A binder for the galactoside O-acetyltransferase of Saezia sanguinis faces a chemically mixed site. A helix and its neighbouring loops and strands present aliphatic side chains among charged residues and exposed backbone groups. The problem is to cover the nonpolar surface without leaving polar groups stripped of water and unpaired.

Target sequence: MPIYRLGEKVPQIDATAWIAPGVQIIGQAQIDAYASIWFGTVIRADNDLVHIGENSNIQDGCVVHNDKGTPVIIDANVTVGHQVMLHSCQVGQGSLIGMQSVLLSGARIGRDSLVGAGSLVTEGKVFPDGVLVMGRPARVVRELTEADRALIQESVRGYKEKAQMYMRELKEFHV

Starting minibinder: SRIDEAARNLARAIRSLEAEIIRYIFGVLLGGDEELQEEAAEFAERTDDLEELEDYIRKILEKNPSEEAYNYALSFGQ

Predicted structure:
């Protein structure tokens, strides 16, 4: 499993977190309890901290990178969908970033929010809590409802259970 | 296809939720068409079959092509 220190920059990964085969983690990455990082994701924390909060999932093929002075902070109970690009951005707890979205430097997503699949959140854009954000460039579409939040919460719960199943059941098959 | 993937994602995400929540989500996809929302509400009350749910969502997306509806549904990928 290609997890690398870079000089004094050492990954810190909670024992309960799951890191899929083929994930690459470099440098000062902090991965909290029950977080999961899925196949093909690259976390390159060579310039500043990358923090993945408790219960959060970073799905397959994501790229996480930052510049000096601008860490990536993903709070607790966040879902980051397949093939998301996260660069020097922050995501508030309980939010979902739809697959193939791009969050550029200085972007901030509030708590309990949804960034719809394929969105481009441009440099420095700050969105409030509890909103649906969509588009290229992204804009607030509406406030989230209880139904929207139920779907988001189900995603977090489902991925946490799925990661635990992978920790038990995933085995290399020799062909 | 994109529509097939979107329908599948949403169907799997909502199948275990209460019918009232499913009804609201269908309303999001239909963009406020009240007559179609009533038909969707009746469907939500009677189905617990994942394939039927997926097929129904696909039909909604095909009849009401909207980037917002597609991207909303895609966001719940499993």
């Amino acid at each position: 499993m290609p997890i690398y220190r870079l000089g004094e920059k050492v990954p810190q990964i909670d024992a309960t977190a799951w890191i899929a085969p083929g994930v690459q983690i470099i440098g000062q990455a902090q991965i909290d309890a029950y977080a999961s990082i899925w196949f093909g994701t690259v976390i390159r924390a060579d310039n500043d901290l990358v923090h993945i909060g408790e219960n959060s999932n970073i799905q397959d093929g994501c790229v996480v990178h930052n510049d000096k002075g601008t860490p990536v902070i993903i709070d607790a109970n966040v879902t980051v969908g397949h093939q998301v690009m996260l660069h020097s951005c922050q995501v508030g707890q309980g939010s979902l970033i739809g697959m193939q979205s791009v969050l550029l430097s200085g972007a901030r997503i509030g708590r309990d929010s949804l960034v719809g699949a394929g969105s481009l959140v441009t440099e420095g854009k700050v969105f409030p809590d509890g909103v649906l954000v969509m588009g290229r460039p992204a804009r607030v579409v509406r406030e989230l409802t209880e139904a929207d939040r139920a779907l988001i919460q189900e995603s977090v719960r489902g991925y946490k259970e799925k990661a635990q199943m992978y920790m038990r059941e995933l085995k290399e098959f020799h062909v | 296809s994109r529509i097939d993937e979107a329908a599948r994602n949403l169907a799997r995400a909502i199948r275990s939720l209460e019918a009232e929540i499913i009804r609201y989500i269908f309303g999001v996809l239909l963009g406020g068409d009240e007559e179609l929302q009533e038909e969707a509400a009746e469907f939500a009350e009677r189905t617990d079959d994942l394939e039927e749910l997926e097929d129904y969502i696909r039909k909604i997306l095909e009849k009401n092509p909207s980037e917002e509806a597609y991207n909303y549904a895609l966001s719940f990928g499993q």

All structures and effects on binding described here are computed predictions, not experimental observations.

At the outset, the binder's loop residue L17 and helix 2 lie against target A147 and L151. From helix 5, Y72 and F76 reach target leucines, while N71 and S75 hydrogen-bond to the backbone of target A117. Each step modifies the working design, the best found so far, and is judged against it.

With S75→Y/F76→Y, the modelled interface deteriorates sharply, and no reliable pose emerges. Binder S75 had bonded to the target backbone, and F76 had rested on target L96 and L151. A ring replacing serine may crowd the backbone, or the added hydroxyl at 76 may suit the leucines poorly.

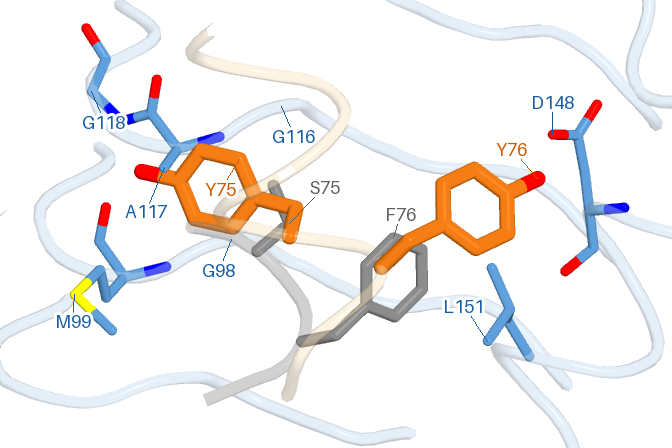
S75→Y/F76→Y overlaid on the earlier pose near target M99, A117 and L151, with old side chains gray, new ones orange and target residues blue. Only one of the repeated predictions is pictured each time, with dashes for its possible hydrogen bonds; the text goes by what most predictions agree on, which may be fewer bonds.

I21→L/Y24→Q/E67→P greatly increases predicted affinity. In helix 2, L21 touches target E146 as well as A147, and Q24 keeps the tyrosine's packing on A147 while adding a hydrogen bond to its backbone. In helix 5, P67 only grazes target M134. The new bond is a plausible contributor, but the three effects cannot be separated. All three substitutions enter the working design.

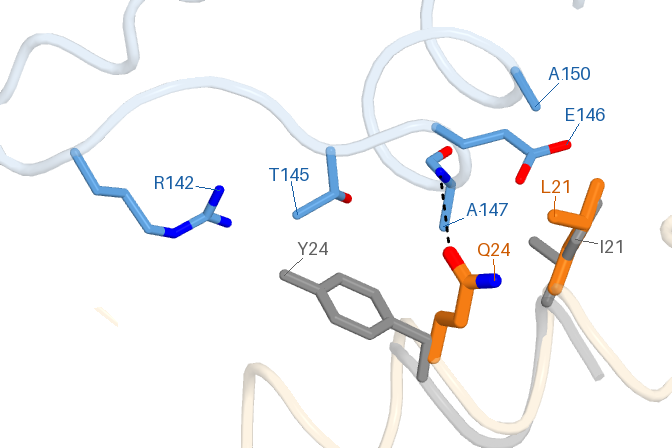
I21→L/Y24→Q beside target E146 and A147.

Predicted affinity decreases steeply on making I25→Y/Y72→K, and the binder cannot be placed with confidence. I25 had contacted target A147 and L151, while Y72 had packed against target L114 and hydrogen-bonded to D148. Lysine could in principle pair with aspartate, but it lacks the ring's broad face, and tyrosine may be too large at 25.

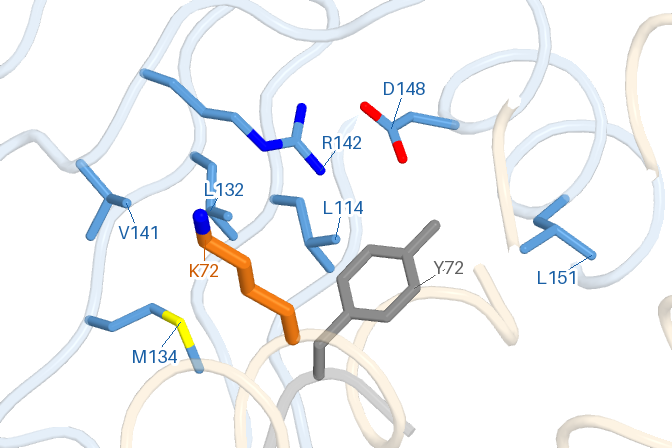
Y72→K overlaid on the earlier pose among target L114, D148 and L151.

The next step, V28→E in helix 2, decreases predicted affinity. Valine lay against target R142, and glutamate keeps that contact and adds a salt bridge. Elsewhere, binder E68 loses target V141 and Q78 changes hydrogen-bond partners. The ion pair may not repay the cost of desolvating its charges, and valine stays.

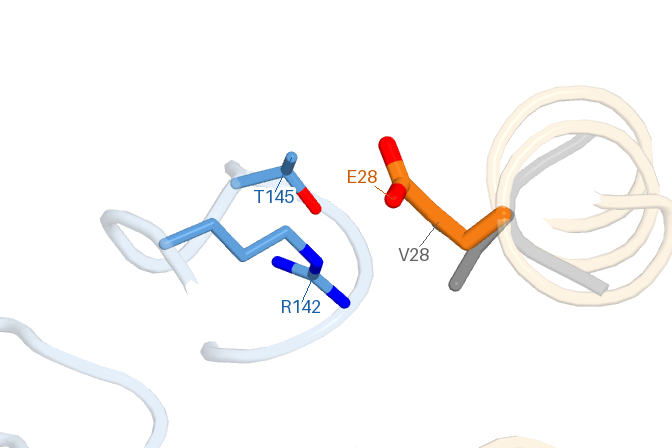
V28→E with target R142 and T145.

Under S16→A/L21→S/Y72→F, the modelled interface deteriorates severely. A16 in helix 1 merely brushes target E154, and the short S21 gives up target E146. F72 still packs among the target's leucines but has no hydroxyl to offer D148. Either loss could be responsible.

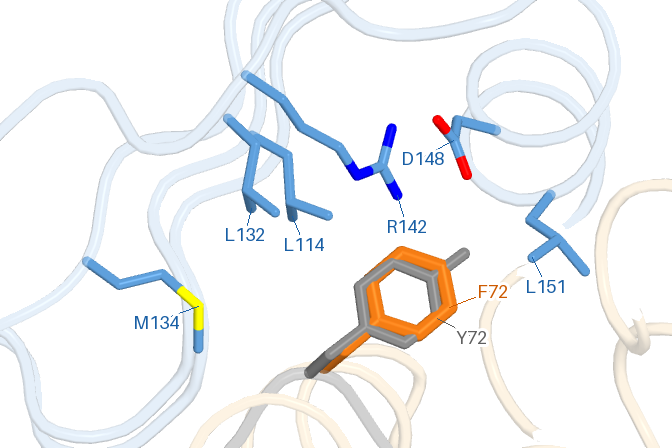
Y72→F facing target L114, D148 and L151.

I25→V increases predicted affinity and is carried forward. Isoleucine packed against target A147 and L151, whereas valine, one carbon smaller, hardly reaches them. The contacts do not explain the gain, though a smaller residue might let helix 2 settle more comfortably.

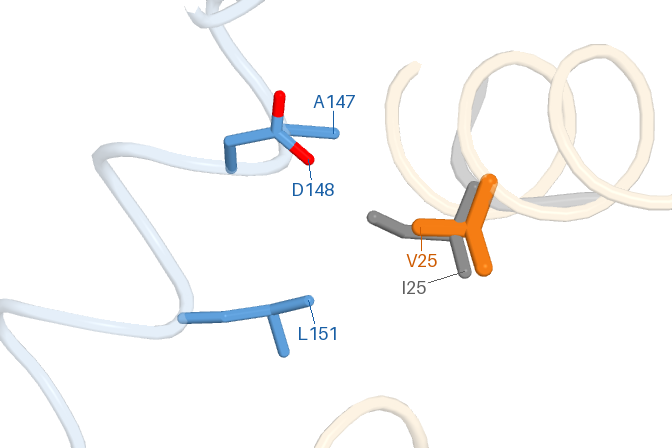
I25→V opposite target A147, D148 and L151.

After N71→A in helix 5, the modelled interface deteriorates. The main-chain hydrogen bond with target A117 survives, since it needs no side chain, but alanine leans on target M134 instead of A117. Binder I14 also loses target L151. Asparagine seems to fit this target loop better and is retained.

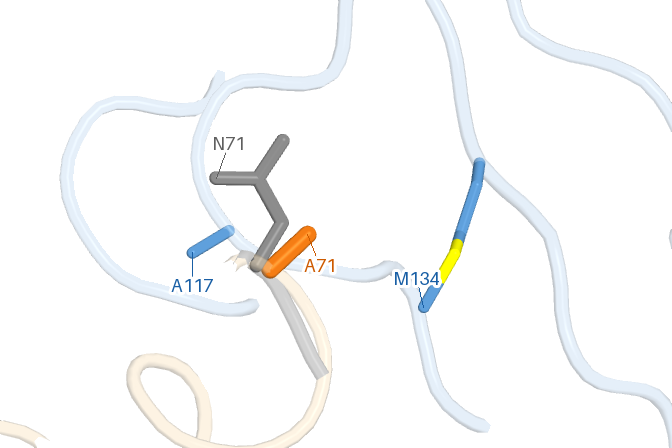
N71→A near target A117 and M134.

Q24→F brings a large decrease in predicted affinity and leaves the pose uncertain. Phenylalanine cannot reproduce glutamine's hydrogen bond to the backbone of target A147. The starting design accommodated tyrosine here, so the absence of any polar group is a likelier cause than ring size alone.

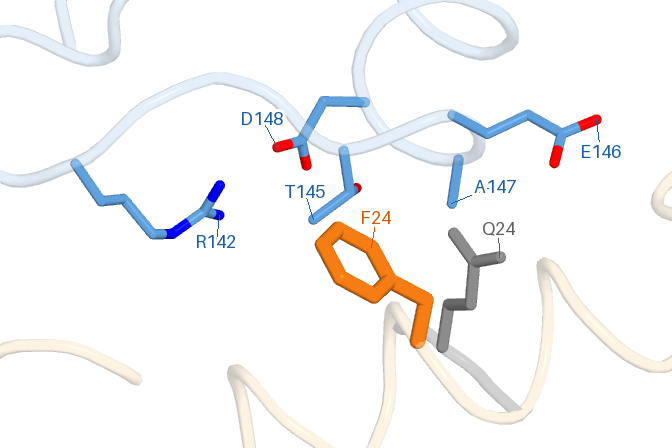
Q24→F overlaid on the earlier pose beside target T145, E146 and A147.

The modelled interface improves with N9→S/L17→F, and both join the working design. In the binder loop, F17 spans target A150 and L151, where leucine reached only L151. In helix 1, S9 drops a marginal contact with target M99, while R2 now engages target M99 and Q100, and L10 meets L151. Binder I14 and V28 lose their packing. Broader coverage of the target helix by the ring may help, although neither substitution is tested alone.

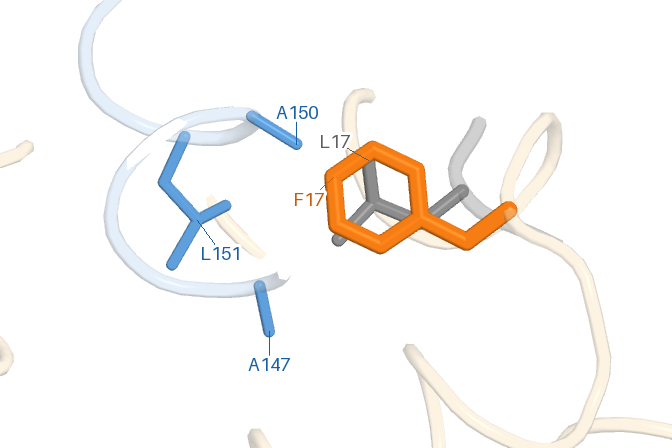
L17→F against target A147, A150 and L151.

A13→W/N71→Q/G77→P sharply decreases predicted affinity, with no dependable pose. Binder A13 had sat against target E154, N71 against A117, and G77 at the edge of the target's loops. Tryptophan adds bulk, glutamine moves the amide outward and proline restricts a flexible backbone, so any of them could disturb the fit.

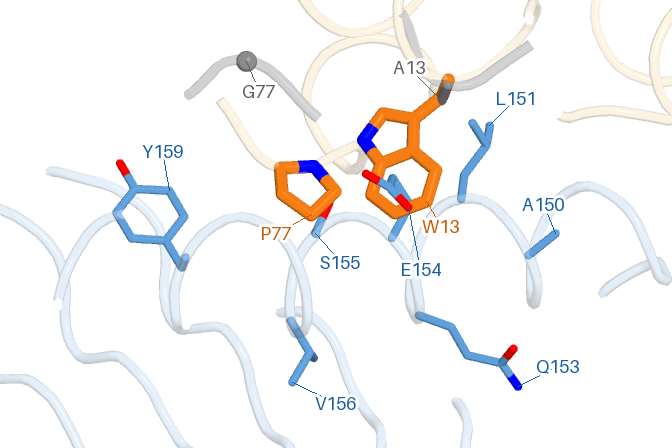
A13→W/G77→P overlaid on the earlier pose near target E154, S155 and Y159.

When F76→K/Q78→R is introduced, the modelled interface deteriorates greatly and the binding geometry is unresolved. F76 had nestled among target L96, L114, L151 and I152, where burying a charge would probably be costly. The terminal Q78 had bonded to target H82 and Y159 through its backbone, so arginine's share is harder to judge.

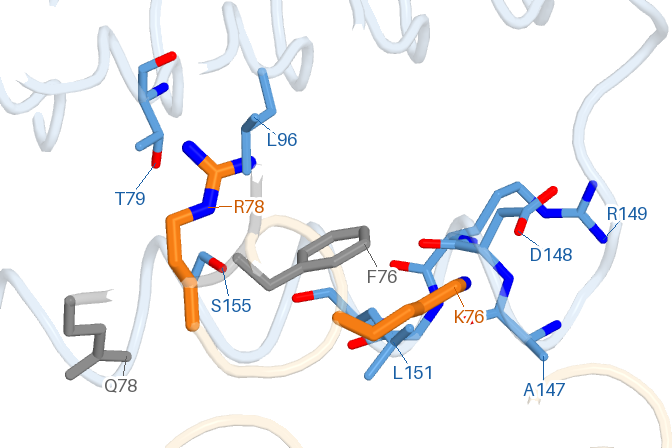
F76→K/Q78→R overlaid on the earlier pose with target L96, L151 and S155.

Predicted affinity decreases heavily with Q24→A/Q78→E, which yields no trustworthy pose. Alanine removes the side chain that bonded to target A147. Glutamate adds negative charge at the binder's end, where glutamine had rested on target Y159. The step does not distinguish these effects.

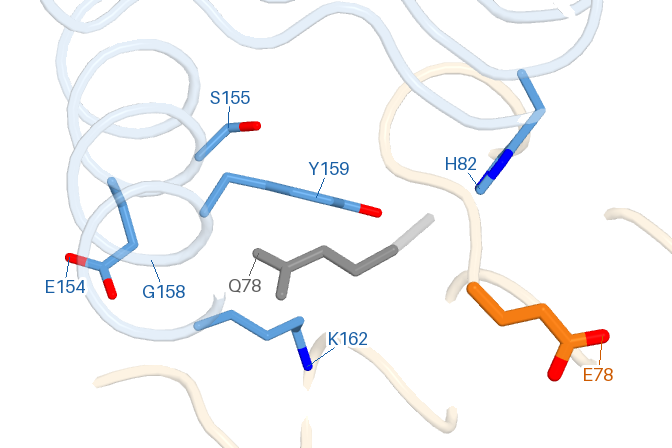
Q78→E near target H82, Y159 and K162.

L10→F/N71→A makes the modelled interface deteriorate substantially. F10 contacts target L151 as leucine did, and A71 keeps the main-chain bond to target A117 but loses the packing there. Binder Y72 also parts from L151. N71→A was already unfavourable alone in an earlier design, and the bulkier F10 may add to the penalty by disturbing its neighbours.

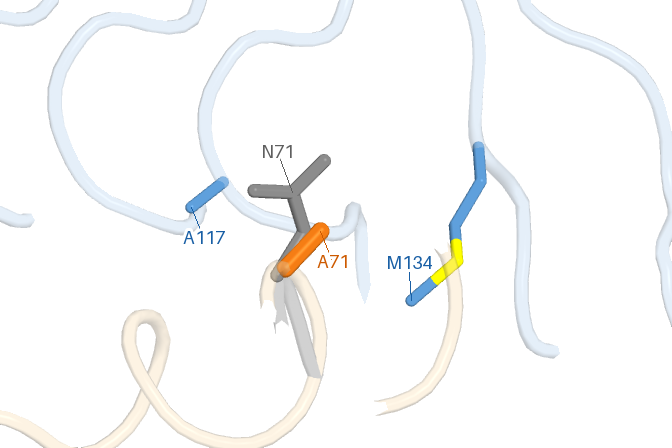
N71→A alongside target A117 and M134.

For F17→W, predicted affinity decreases by a wide margin, and the model finds no convincing placement. Phenylalanine had covered target A150 and L151. The larger indole presumably cannot occupy the same space, which suggests a size limit at this loop position.

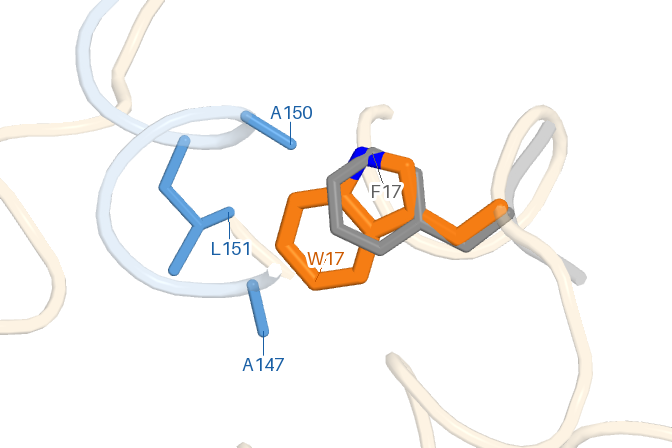
F17→W overlaid on the earlier pose at target A147, A150 and L151.

The modelled interface deteriorates drastically with L10→E/N71→R/Y72→F, leaving no pose firm enough to interpret. Charges replace binder residues that had packed on target L151 and A117, and the hydroxyl that bonded to target D148 disappears. Each is a plausible liability, but none is isolated.

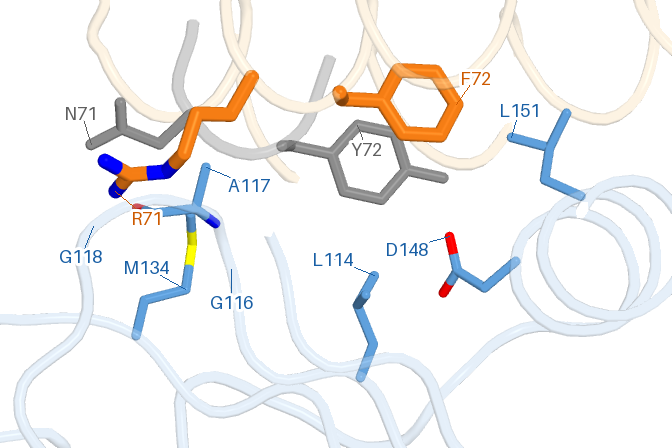
N71→R/Y72→F overlaid on the earlier pose around target L114, A117 and D148.

Q24→E leaves predicted affinity essentially unchanged, and the working design keeps glutamine. Glutamate is modelled with the same packing and backbone hydrogen bond at target A147. A polar side chain of this length appears to matter more than whether it ends in an amide or a carboxylate.

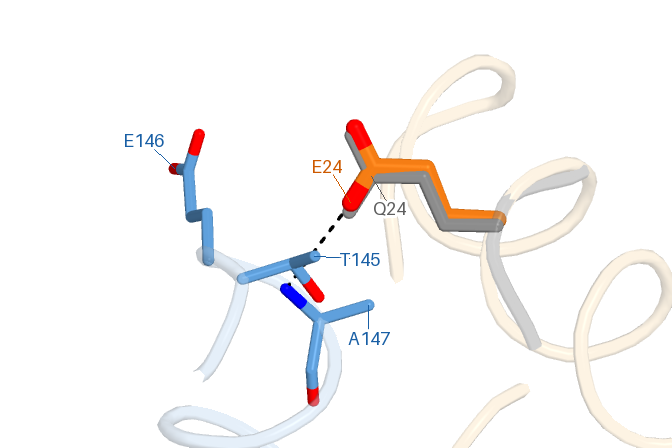
Q24→E next to target T145, E146 and A147.

With Q24→R/F76→L, predicted affinity decreases strongly and the binder's position becomes uncertain. Arginine is longer than the glutamine that bonded to target A147, and its side chain cannot accept a hydrogen bond. Leucine remains nonpolar but may underfill the target's aliphatic cluster around binder position 76. Either could account for the result.

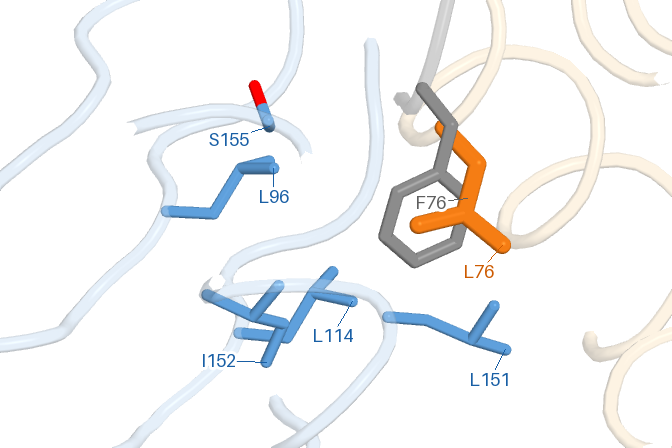
F76→L among target L96, L114, L151 and I152.

Following F17→Q, the modelled interface deteriorates sharply. Glutamine still touches target L151 but no longer covers A150, and binder Y72 loses its own contact with L151. A flexible, polar side chain seems a poor replacement for a ring on this nonpolar face.

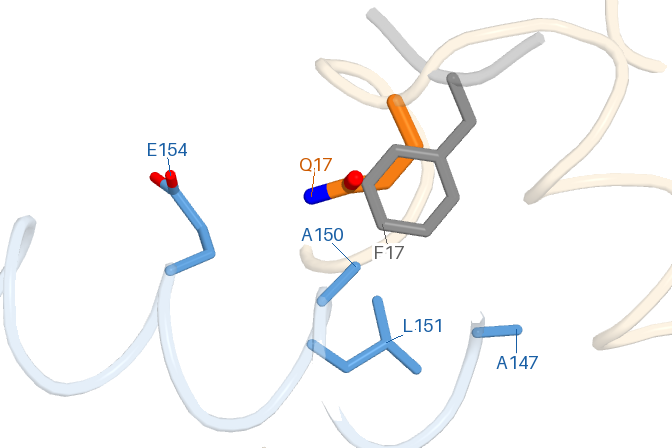
F17→Q beside target A150, L151 and E154.

The best design overall carries N9→S/L17→F/I21→L/Y24→Q/I25→V/E67→P. Its interface is confidently modelled, and its predicted affinity is far above that of the start.

Final sequence: SRIDEAARSLARAIRSFEAELIRQVFGVLLGGDEELQEEAAEFAERTDDLEELEDYIRKILEKNPSPEAYNYALSFGQ

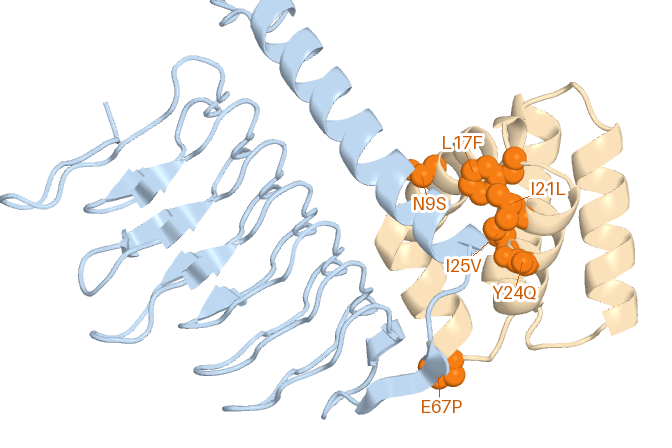
The final complex, with the target pale blue, the binder pale orange and side chains that differ from the start as orange spheres.

The predictions favour a binder that surrounds target L151 with well-sized hydrophobic groups: L10, F17, Y72 and F76, the last also reaching target L96, L114 and I152. Position 17 does best with phenylalanine, and both tryptophan and glutamine fare much worse. In helix 2, the favoured pattern is leucine at 21, a compact valine at 25, and glutamine or glutamate at 24 to meet the backbone of target A147.

Polar contacts border this core. Binder N71 and S75 bond to the backbone of target A117, Y72 to target D148, R2 to target Q100, and the Q78 backbone to target H82 and Y159. Asparagine is preferred to alanine at 71, whereas the case for L10, L21, Y72, S75, F76 and Q78 rests on contacts and combined substitutions. On that evidence, the predictions favour keeping charge out of the nonpolar core, avoiding extra bulk at 13, 25 and 75, and preserving the hydrogen-bonding groups at 24 and 72. They give no advantage to a salt bridge from position 28 to target R142.